Side-chain changes in a nanobody designed against a Micrococcaceae DUF3303 domain-containing protein

The starting design was a nanobody that set all three CDR loops against a DUF3303 domain-containing protein from Micrococcaceae. All structures and binding outcomes were computed, not measured. Residues are numbered sequentially along each chain, not by an antibody scheme.

Target: MKYILVLQWSVNSEDDYDELIAMEDLLEENFPGAHGFVDGHDFGTTEMNIFICSDLPLIAFQDAMTSLRSSTRWTDVKSAYRRADEDRYVVVWPKTLKAFSVS

Starting nanobody: QLQLVESGGGLVQPGGSLRLSCEASGFTFSILMMGWYRQAPGKQRELVAFIIFTGLGEYADSVKGRFTISRDNAKNTVYLQMNSLRPEDTAIYYCAADADVSGRFETYWGKGTPVTVSS

Folding the sequences together gives this model.
């Protein structure tokens, strides 16, 4: 698949890990296979991410939003995608986000 | 193909309210998010508010608490409720839509609706 879509959140405590895993489980459970697949996650001291491989990253973002509609964490999500062979991200959300990186 | 038609602009006094509408039509692909930019004379076009398919909204700092964006997915229409209007809100307001077109992220623009806030 040509793209990596990233869903990123700030980490406030170790308890955020349980929320991350719950969100990843919902995505794996509900994600249409033709649109992509969950590639994994990371959990750091300041940020955590879910990685989605896709040929259709914006449709994948819409599916992720739908699958995670009941999560309390949507108010602070950052999302961007890149080509698998490039380092430059294209910001998806929020529209005010000036830059995006994965540490 | 994709057409964005704005309405609801006009002349209003400071402290007043307006409600802008933007209807999207003529499309065969998914619209991921919609919203509003504005451009005042002599200034660059700036983001005002955007809303994604699920209803989550984002606002420029200058309008937070005064403007509210909402979306009717059945009608593919976005609304901007503008309260407590100030002269500095005077601008042409442009509807914008971000869509997935054959795997590409494309932004589409309306023709704009003028808003004047003046005594």
């Amino acid at each position: 698949m040509k793209y990596i879509l990233v869903l990123q959140w700030s980490v406030n405590s170790e308890d955020d890990y349980d929320e991350l895993i719950a969100m990843e489980d919902l995505l794996e459970e509900n994600f249409p296979g033709a649109h992509g697949f969950v590639d994994g996650h990371d959990f750091g001291t300041t940020e955590m991410n879910i990685f989605i491989c896709s040929d259709l990253p914006l449709i994948a973002f819409q599916d992720a939003m739908t699958s995670l509609r009941s999560s309390t964490r949507w108010t602070d999500v950052k999302s961007a995608y890149r080509r698998a062979d490039e380092d430059r991200y294209v910001v998806v959300w929020p529209k005010t986000l000036k830059a995006f990186s994965v540490s | 193909q994709l057409q964005l038609v704005e309405s609801g602009g006009g002349l209003v006094q400071p402290g007043g309210s307006l409600r802008l509408s933007c209807e999207a039509s003529g499309f065969t692909f998914s619209i991921l998010m919609m919203g509003w930019y504005r451009q005042a004379p002599g200034k660059q076009r700036e983001l005002v508010a955007f809303i994604i398919f699920t209803g989550l909204g984002e606002y420029a700092d200058s309008v937070k608490g005064r403007f509210t964006i909402s979306r009717d997915n059945a009608k593919n229409t976005v609304y901007l409720q503008m309260n407590s209007l100030r002269p500095e809100d005077t601008a042409i307001y442009y509807c914008a839509a971000d869509a997935d077109v054959s795997g590409r992220f494309e932004t589409y623009w309306g023709k704009g609706t003028p808003v004047t806030v003046s005594s």

The nanobody's Leu32, Ile52, Thr54, Asp100 and Phe105 lay along a target helix bearing Leu58, Ile59, Phe61, Gln62 and Met65. Its Met33, Phe50, Ile52, Leu56 and Glu58 gathered around target Trp93, on a strand, while its Asp98 formed a salt bridge with Lys95 in the adjoining target loop. Each variant was made from the baseline, the best design up to that point, and every change was in the nanobody.

1. With Phe50 to Ile and Phe105 to Gln, predicted binding was worse than the baseline's. The two rings had rested on target Lys95 and Leu58, respectively. Losing their broad nonpolar faces may have loosened the fit, but the variant could not be placed reliably.

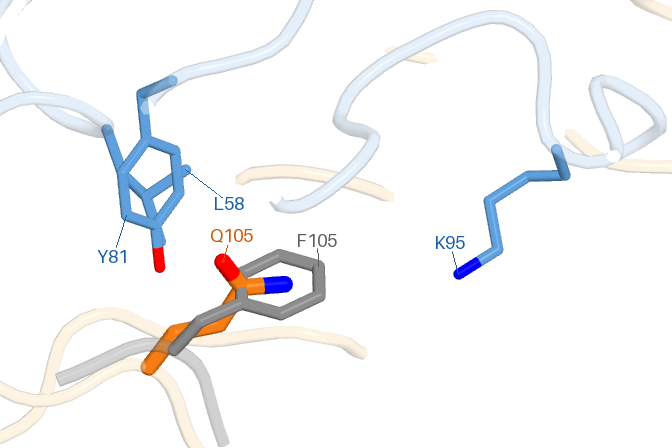
Phe105 to Gln on the earlier pose, with the old side chain gray, the new one orange, and target Leu58, Tyr81 and Lys95 blue. The close-ups each come from a single predicted structure, whose polar contacts are dashed; only those that persist from model to model count as bonds in the text.

2. Thr54 to Leu with Glu106 to Leu was computed to be favorable. In CDR2, threonine had reached only target Met65, whereas leucine also met Arg69 and Trp74. Position 106 made no lasting contact either way, and nanobody Glu58 stopped packing against target Thr96. Leucine's longer nonpolar reach at 54 was a plausible cause, though not isolated. Both changes entered the baseline.

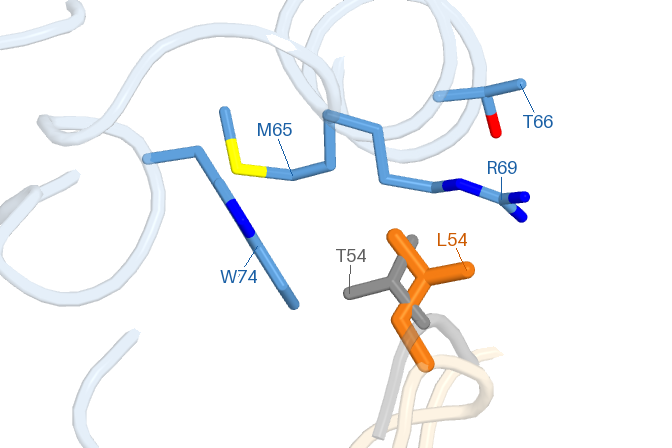
Thr54 to Leu beside target Met65, Thr66, Arg69 and Trp74.

3. For Phe50 to Leu with Ile52 to Leu, estimated affinity was far lower than the baseline's. These CDR2 residues had lain against target Lys95 and Trp93, and their replacements gave no dependable pose. Both stayed hydrophobic, suggesting that shape mattered too.

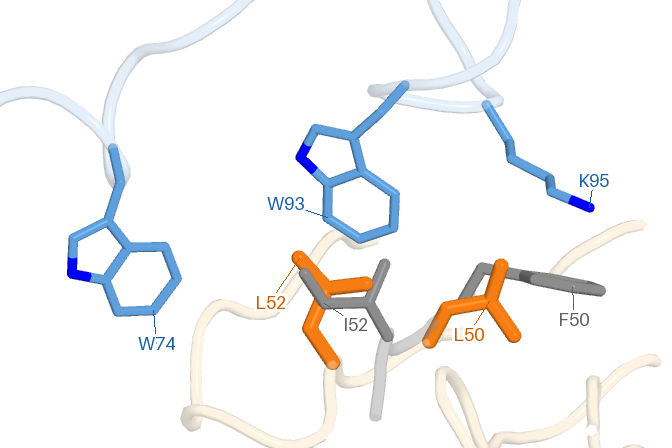
Ile52 to Leu and Phe50 to Leu near target Trp74, Trp93 and Lys95.

4. Ile52 to Tyr with Asp98 to Gln had a strongly unfavorable predicted effect. The new contacts were uncertain, but tyrosine may have crowded target Trp93, where isoleucine had fitted, and neutral glutamine could not preserve the salt bridge to target Lys95.

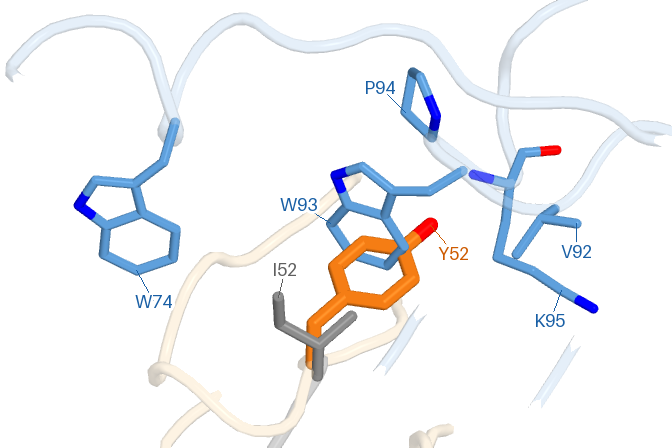
Ile52 to Tyr on the earlier pose, near target Trp74, Trp93 and Lys95.

5. The variant built with Ser30 to Gly, Leu56 to Val and Tyr59 to Asn was modelled as a much weaker binder. Positions 30 and 59 hardly engaged the target before or after. Nanobody Leu56 had spanned target Trp74, Thr75 and Trp93, but the shorter valine kept only Trp74. That loss may have outweighed packing gained elsewhere on target Met65 and Thr96.

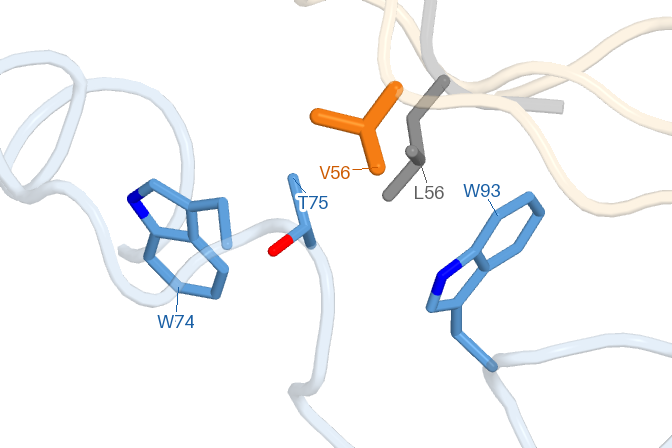
Leu56 to Val beside target Trp74, Thr75 and Trp93.

6. Given Leu32 to Phe, Ile52 to Asn and Leu56 to Trp, the nanobody was expected to bind far worse. Its Leu32 had touched target Leu58, and the other two had shared target Trp93. No clear arrangement emerged; two bulky rings and a polar amide perhaps suited these nonpolar contacts poorly.

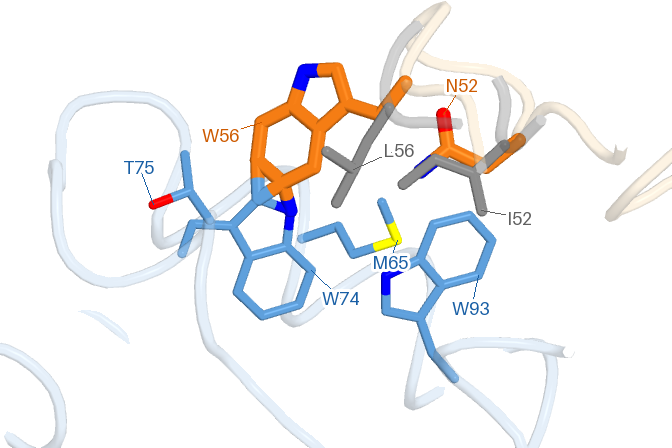
Leu56 to Trp and Ile52 to Asn near target Met65, Trp74 and Trp93.

7. After Leu32 to Pro, Leu54 to Ser and Phe105 to Trp, predicted binding was far worse than the baseline's. Positions 32 and 105 had both met target Leu58, and serine probably could not cover target Met65, Arg69 and Trp74 as leucine had. Proline may also have distorted CDR1, but the pose was too uncertain to tell.

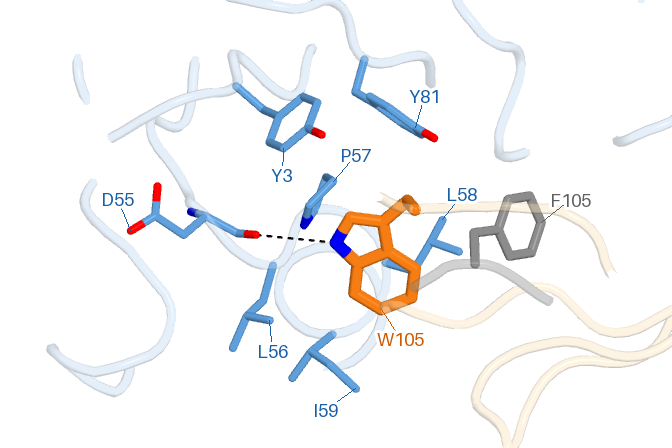
Phe105 to Trp near target Tyr3, Leu58 and Tyr81.

8. Glu58 to Trp, Gly103 to Trp and Phe105 to Met were together computed to be highly unfavorable. The glutamate had lain on target Trp93 and Pro94, the glycine had grazed target Leu56, and the phenylalanine had met target Leu58. Two added indoles may have been hard to accommodate, and no trustworthy placement was found.

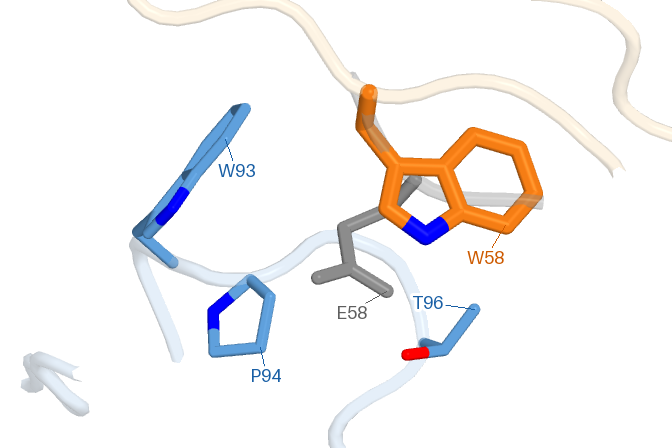
Glu58 to Trp beside target Trp93, Pro94 and Thr96.

9. With Leu32 to Met and Leu54 to Gln, estimated affinity was lower than the baseline's. Methionine kept target Leu58 and added Gln62, and contacts appeared elsewhere with target Phe61 and Thr96. Glutamine, however, gave up target Met65 and Trp74 and only brushed Arg69, consistent with that patch preferring a nonpolar partner.

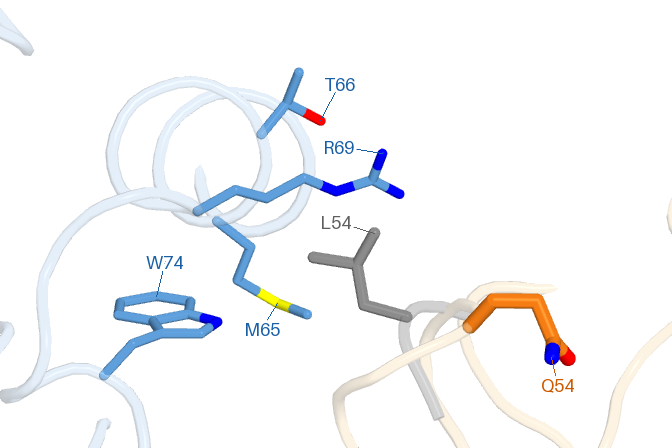
Leu54 to Gln beside target Met65, Arg69 and Trp74.

10. Leu32 to Pro, Leu54 to Ser and Asp100 to Lys had a very unfavorable predicted effect. All three original residues had touched the target helix, the aspartate at Leu58 and Ile59. Without a credible pose, the charge reversal could not be separated from proline's backbone constraint or serine's small size.

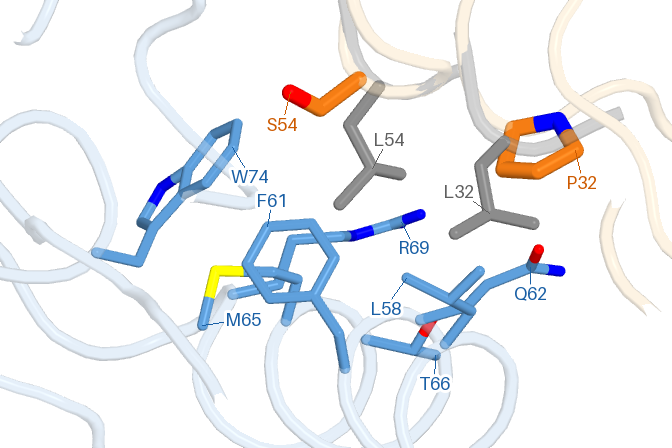
Leu54 to Ser and Leu32 to Pro on the earlier pose, near target Leu58, Gln62, Met65 and Trp74.

11. Built with Met33 to Tyr, Ile51 to Met and Leu54 to Ile, the next variant was predicted to be much the weaker binder. Nanobody Met33 had contacted target Trp93 and Lys95, while Ile51 only skimmed that tryptophan. A rigid ring at 33 or altered branching beside target Met65 might have spoiled the fit, but the new contacts remained unresolved.

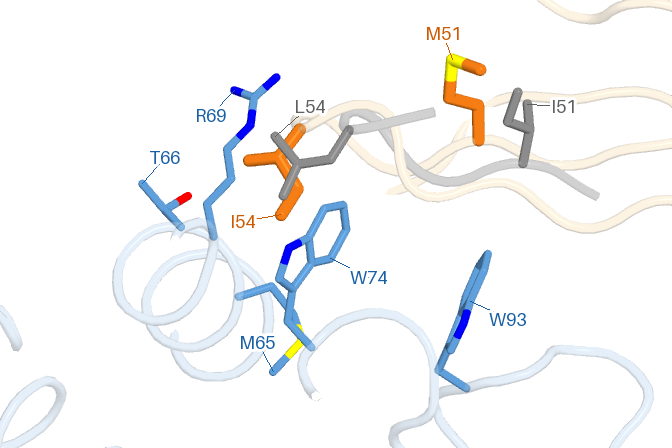
Leu54 to Ile and Ile51 to Met near target Met65, Trp74 and Trp93.

12. Given Leu56 to Thr and Tyr59 to Leu, the nanobody was expected to bind worse. The small, polar threonine lost target Thr75 and scarcely reached Trp74 and Trp93, and position 59 lost its faint touch on target Thr96. Nanobody Leu54 also left target Trp74. Gains elsewhere on target Met65 and Thr96 apparently did not offset thinner packing on the tryptophans.

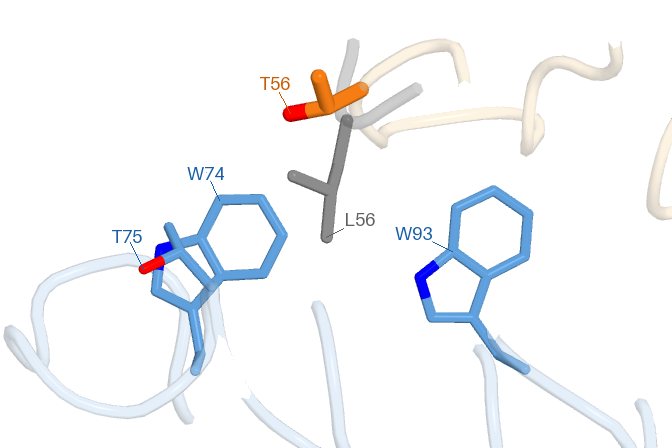
Leu56 to Thr beside target Trp74, Thr75 and Trp93.

13. After Ser30 to Tyr and Glu58 to Leu, modelled binding was worse than the baseline's. Tyrosine gained contact with target Ile59 and hydrogen-bonded to Gln62, while leucine kept target Trp93 and traded Pro94 for Lys95 and Thr96. Nanobody Leu54 lost target Arg69. These contacts did not clearly explain the decline, though removing an acid near target Lys95 may have contributed.

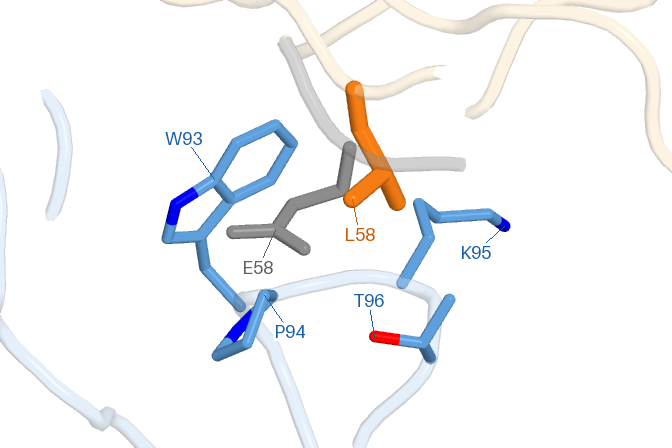
Glu58 to Leu beside target Trp93, Pro94, Lys95 and Thr96.

14. Ser30 to Lys with Phe50 to Lys was computed to be strongly unfavorable. The serine had made no stable contact, but the phenylalanine had leaned on target Lys95. A lysine there may have repelled that like charge, although no settled pose was available to show it.

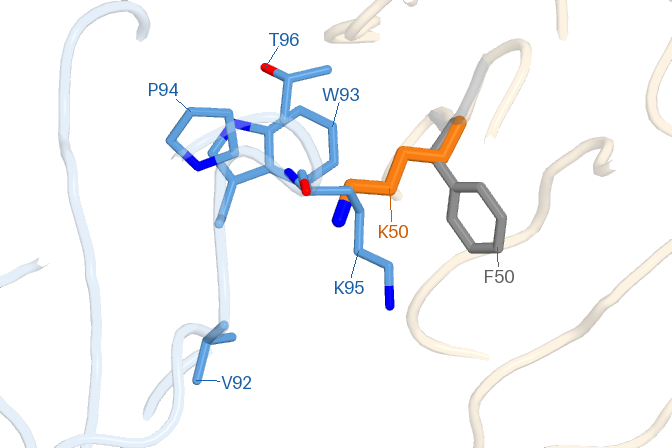
Phe50 to Lys on the earlier pose, near target Trp93 and Lys95.

15. For Leu54 to Ser with Phe105 to Arg, estimated affinity was far below the baseline's. The nonpolar partners of target Met65 and Leu58 became polar and charged, respectively. This probably cost packing at two points along the helix, though the variant's position was ill defined.

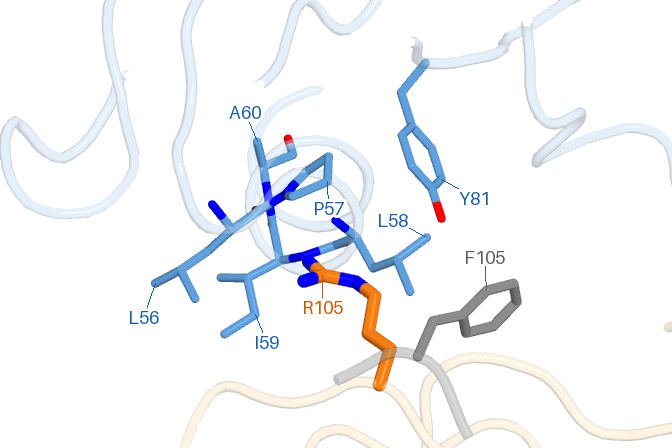
Phe105 to Arg on the earlier pose, near target Leu58, Ile59 and Tyr81.

16. Gly57 to Ala with Glu58 to Asp had a favorable predicted effect. Position 57 still only grazed target Trp93. Aspartate retained target Trp93 and Pro94, packed against and hydrogen-bonded to Thr96, and also bonded to the target backbone at Lys95 and Thr96. The shorter acid seemed to position its carboxylate better for this loop, although alanine may have helped by stiffening CDR2. Both changes joined the baseline.

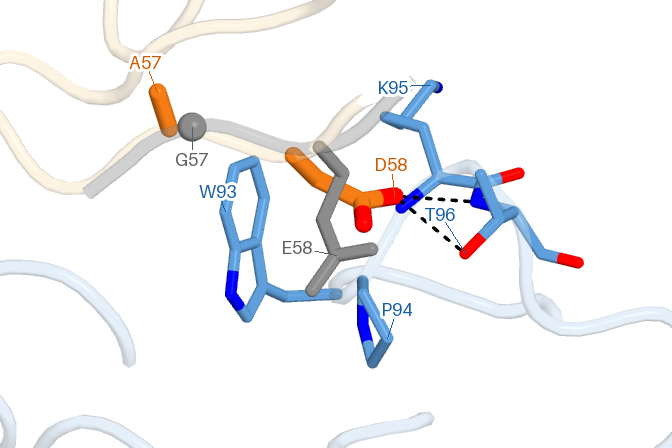
Glu58 to Asp and Gly57 to Ala beside target Trp93, Pro94, Lys95 and Thr96.

17. The variant built with Ile31 to Asp, Ser102 to Asp and Gly103 to Pro was modelled as a stronger binder than the baseline. Position 31, previously unengaged, now met target Ile59, and nanobody residues 30 to 32 formed backbone hydrogen bonds with target Gln62. Nanobody Met33 also reached that glutamine, while Leu32 and Phase105 left target Leu58. Position 102 stayed free, and the proline only brushed target Tyr3. CDR1 appeared better seated, but no single change could be credited. All three were carried forward.

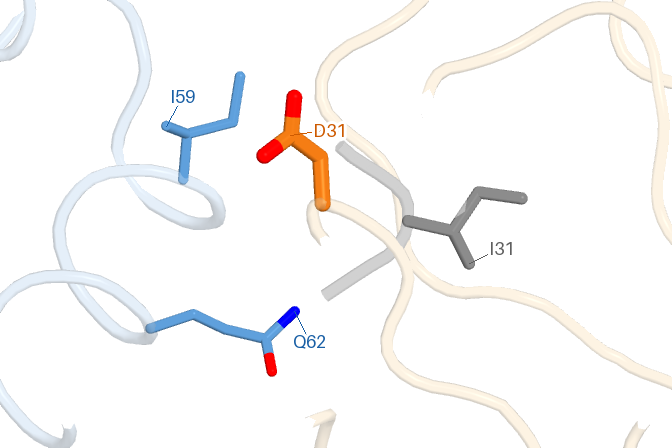
Ile31 to Asp beside target Ile59 and Gln62, with the old nanobody laid onto the new pose.

18. Given Phe53 to Ser, Leu56 to Ile and Asp58 to Tyr, the nanobody was expected to bind far worse. The pose shifted. Tyrosine kept only target Trp93, losing the loop hydrogen bonds, and isoleucine exchanged target Thr75 and Trp93 for Met65. Serine added a hydrogen bond to target Gln62, but nanobody Ser30 and Leu32 lost theirs. Disruption of both polar networks offered a likely explanation.

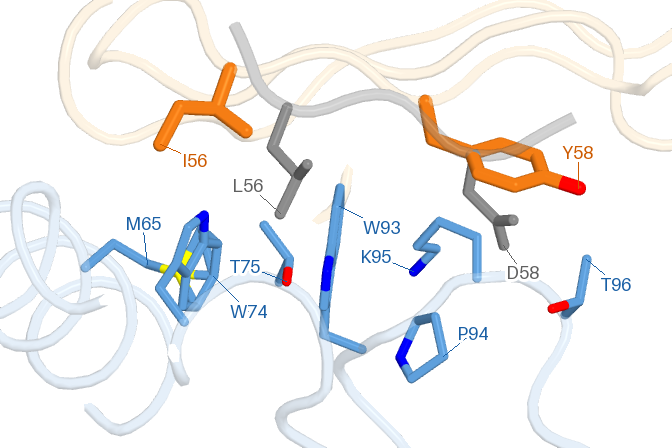
Asp58 to Tyr and Leu56 to Ile near target Met65, Trp74, Trp93 and Thr96.

19. After Asp58 to Leu and Pro103 to Leu, predicted binding was far worse than the baseline's. The proline had hardly reached target Tyr3, whereas the aspartate had hydrogen-bonded to target Lys95 and Thr96, which a leucine side chain cannot do. That loss was the likelier cause, though no reliable pose confirmed it.

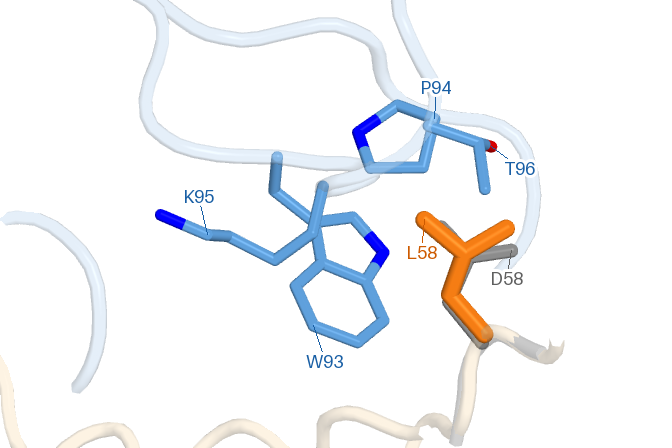
Asp58 to Leu on the earlier pose, beside target Trp93, Lys95 and Thr96.

The best design was variant 17, predicted to bind far better than the start, with a confidently modelled interface. It carried Ile31 to Asp, Thr54 to Leu, Gly57 to Ala, Glu58 to Asp, Ser102 to Asp, Gly103 to Pro and Glu106 to Leu.

Final nanobody: QLQLVESGGGLVQPGGSLRLSCEASGFTFSDLMMGWYRQAPGKQRELVAFIIFLGLADYADSVKGRFTISRDNAKNTVYLQMNSLRPEDTAIYYCAADADVDPRFLTYWGKGTPVTVSS

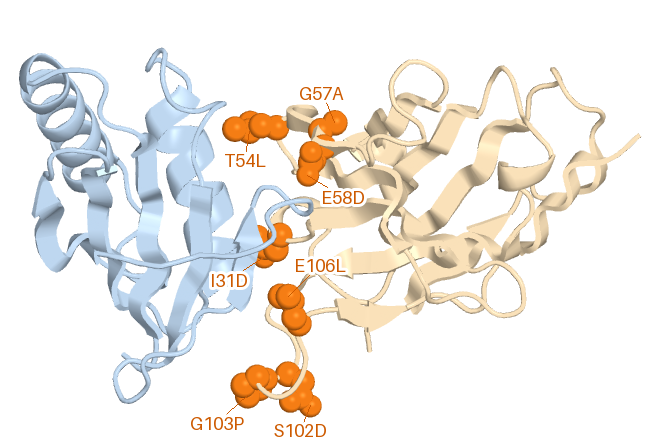
The final complex, with the target pale blue, the nanobody pale orange, and side chains that differ from the start as orange spheres.

The predictions favored a closely fitted nonpolar center: nanobody Ile52, Leu54 and Leu56 across target Met65, Trp74 and Trp93, supported by nanobody Met33. Around it they favored polar anchors, with a short acid at nanobody position 58 for the target loop at Lys95 and Thr96, and backbone from nanobody residues 30 to 32 and 53 for target Gln62. Nanobody Phe50 and Asp98 offered target Lys95 a ring and an opposite charge. In CDR3, Asp100 hydrogen-bonded to the backbone of target Leu58 and Ile59, and nanobody Leu106 ended up against target Leu58.

Because changes always came in groups, preferences at single positions remained inferences. Within that limit, the predictions argued against small, polar or beta-branched replacements for the nanobody's leucines at 54 and 56, reshaping its side chains at 50 and 52, bulky uncharged residues at 58, and losing negative or adding positive charge beside target Lys95.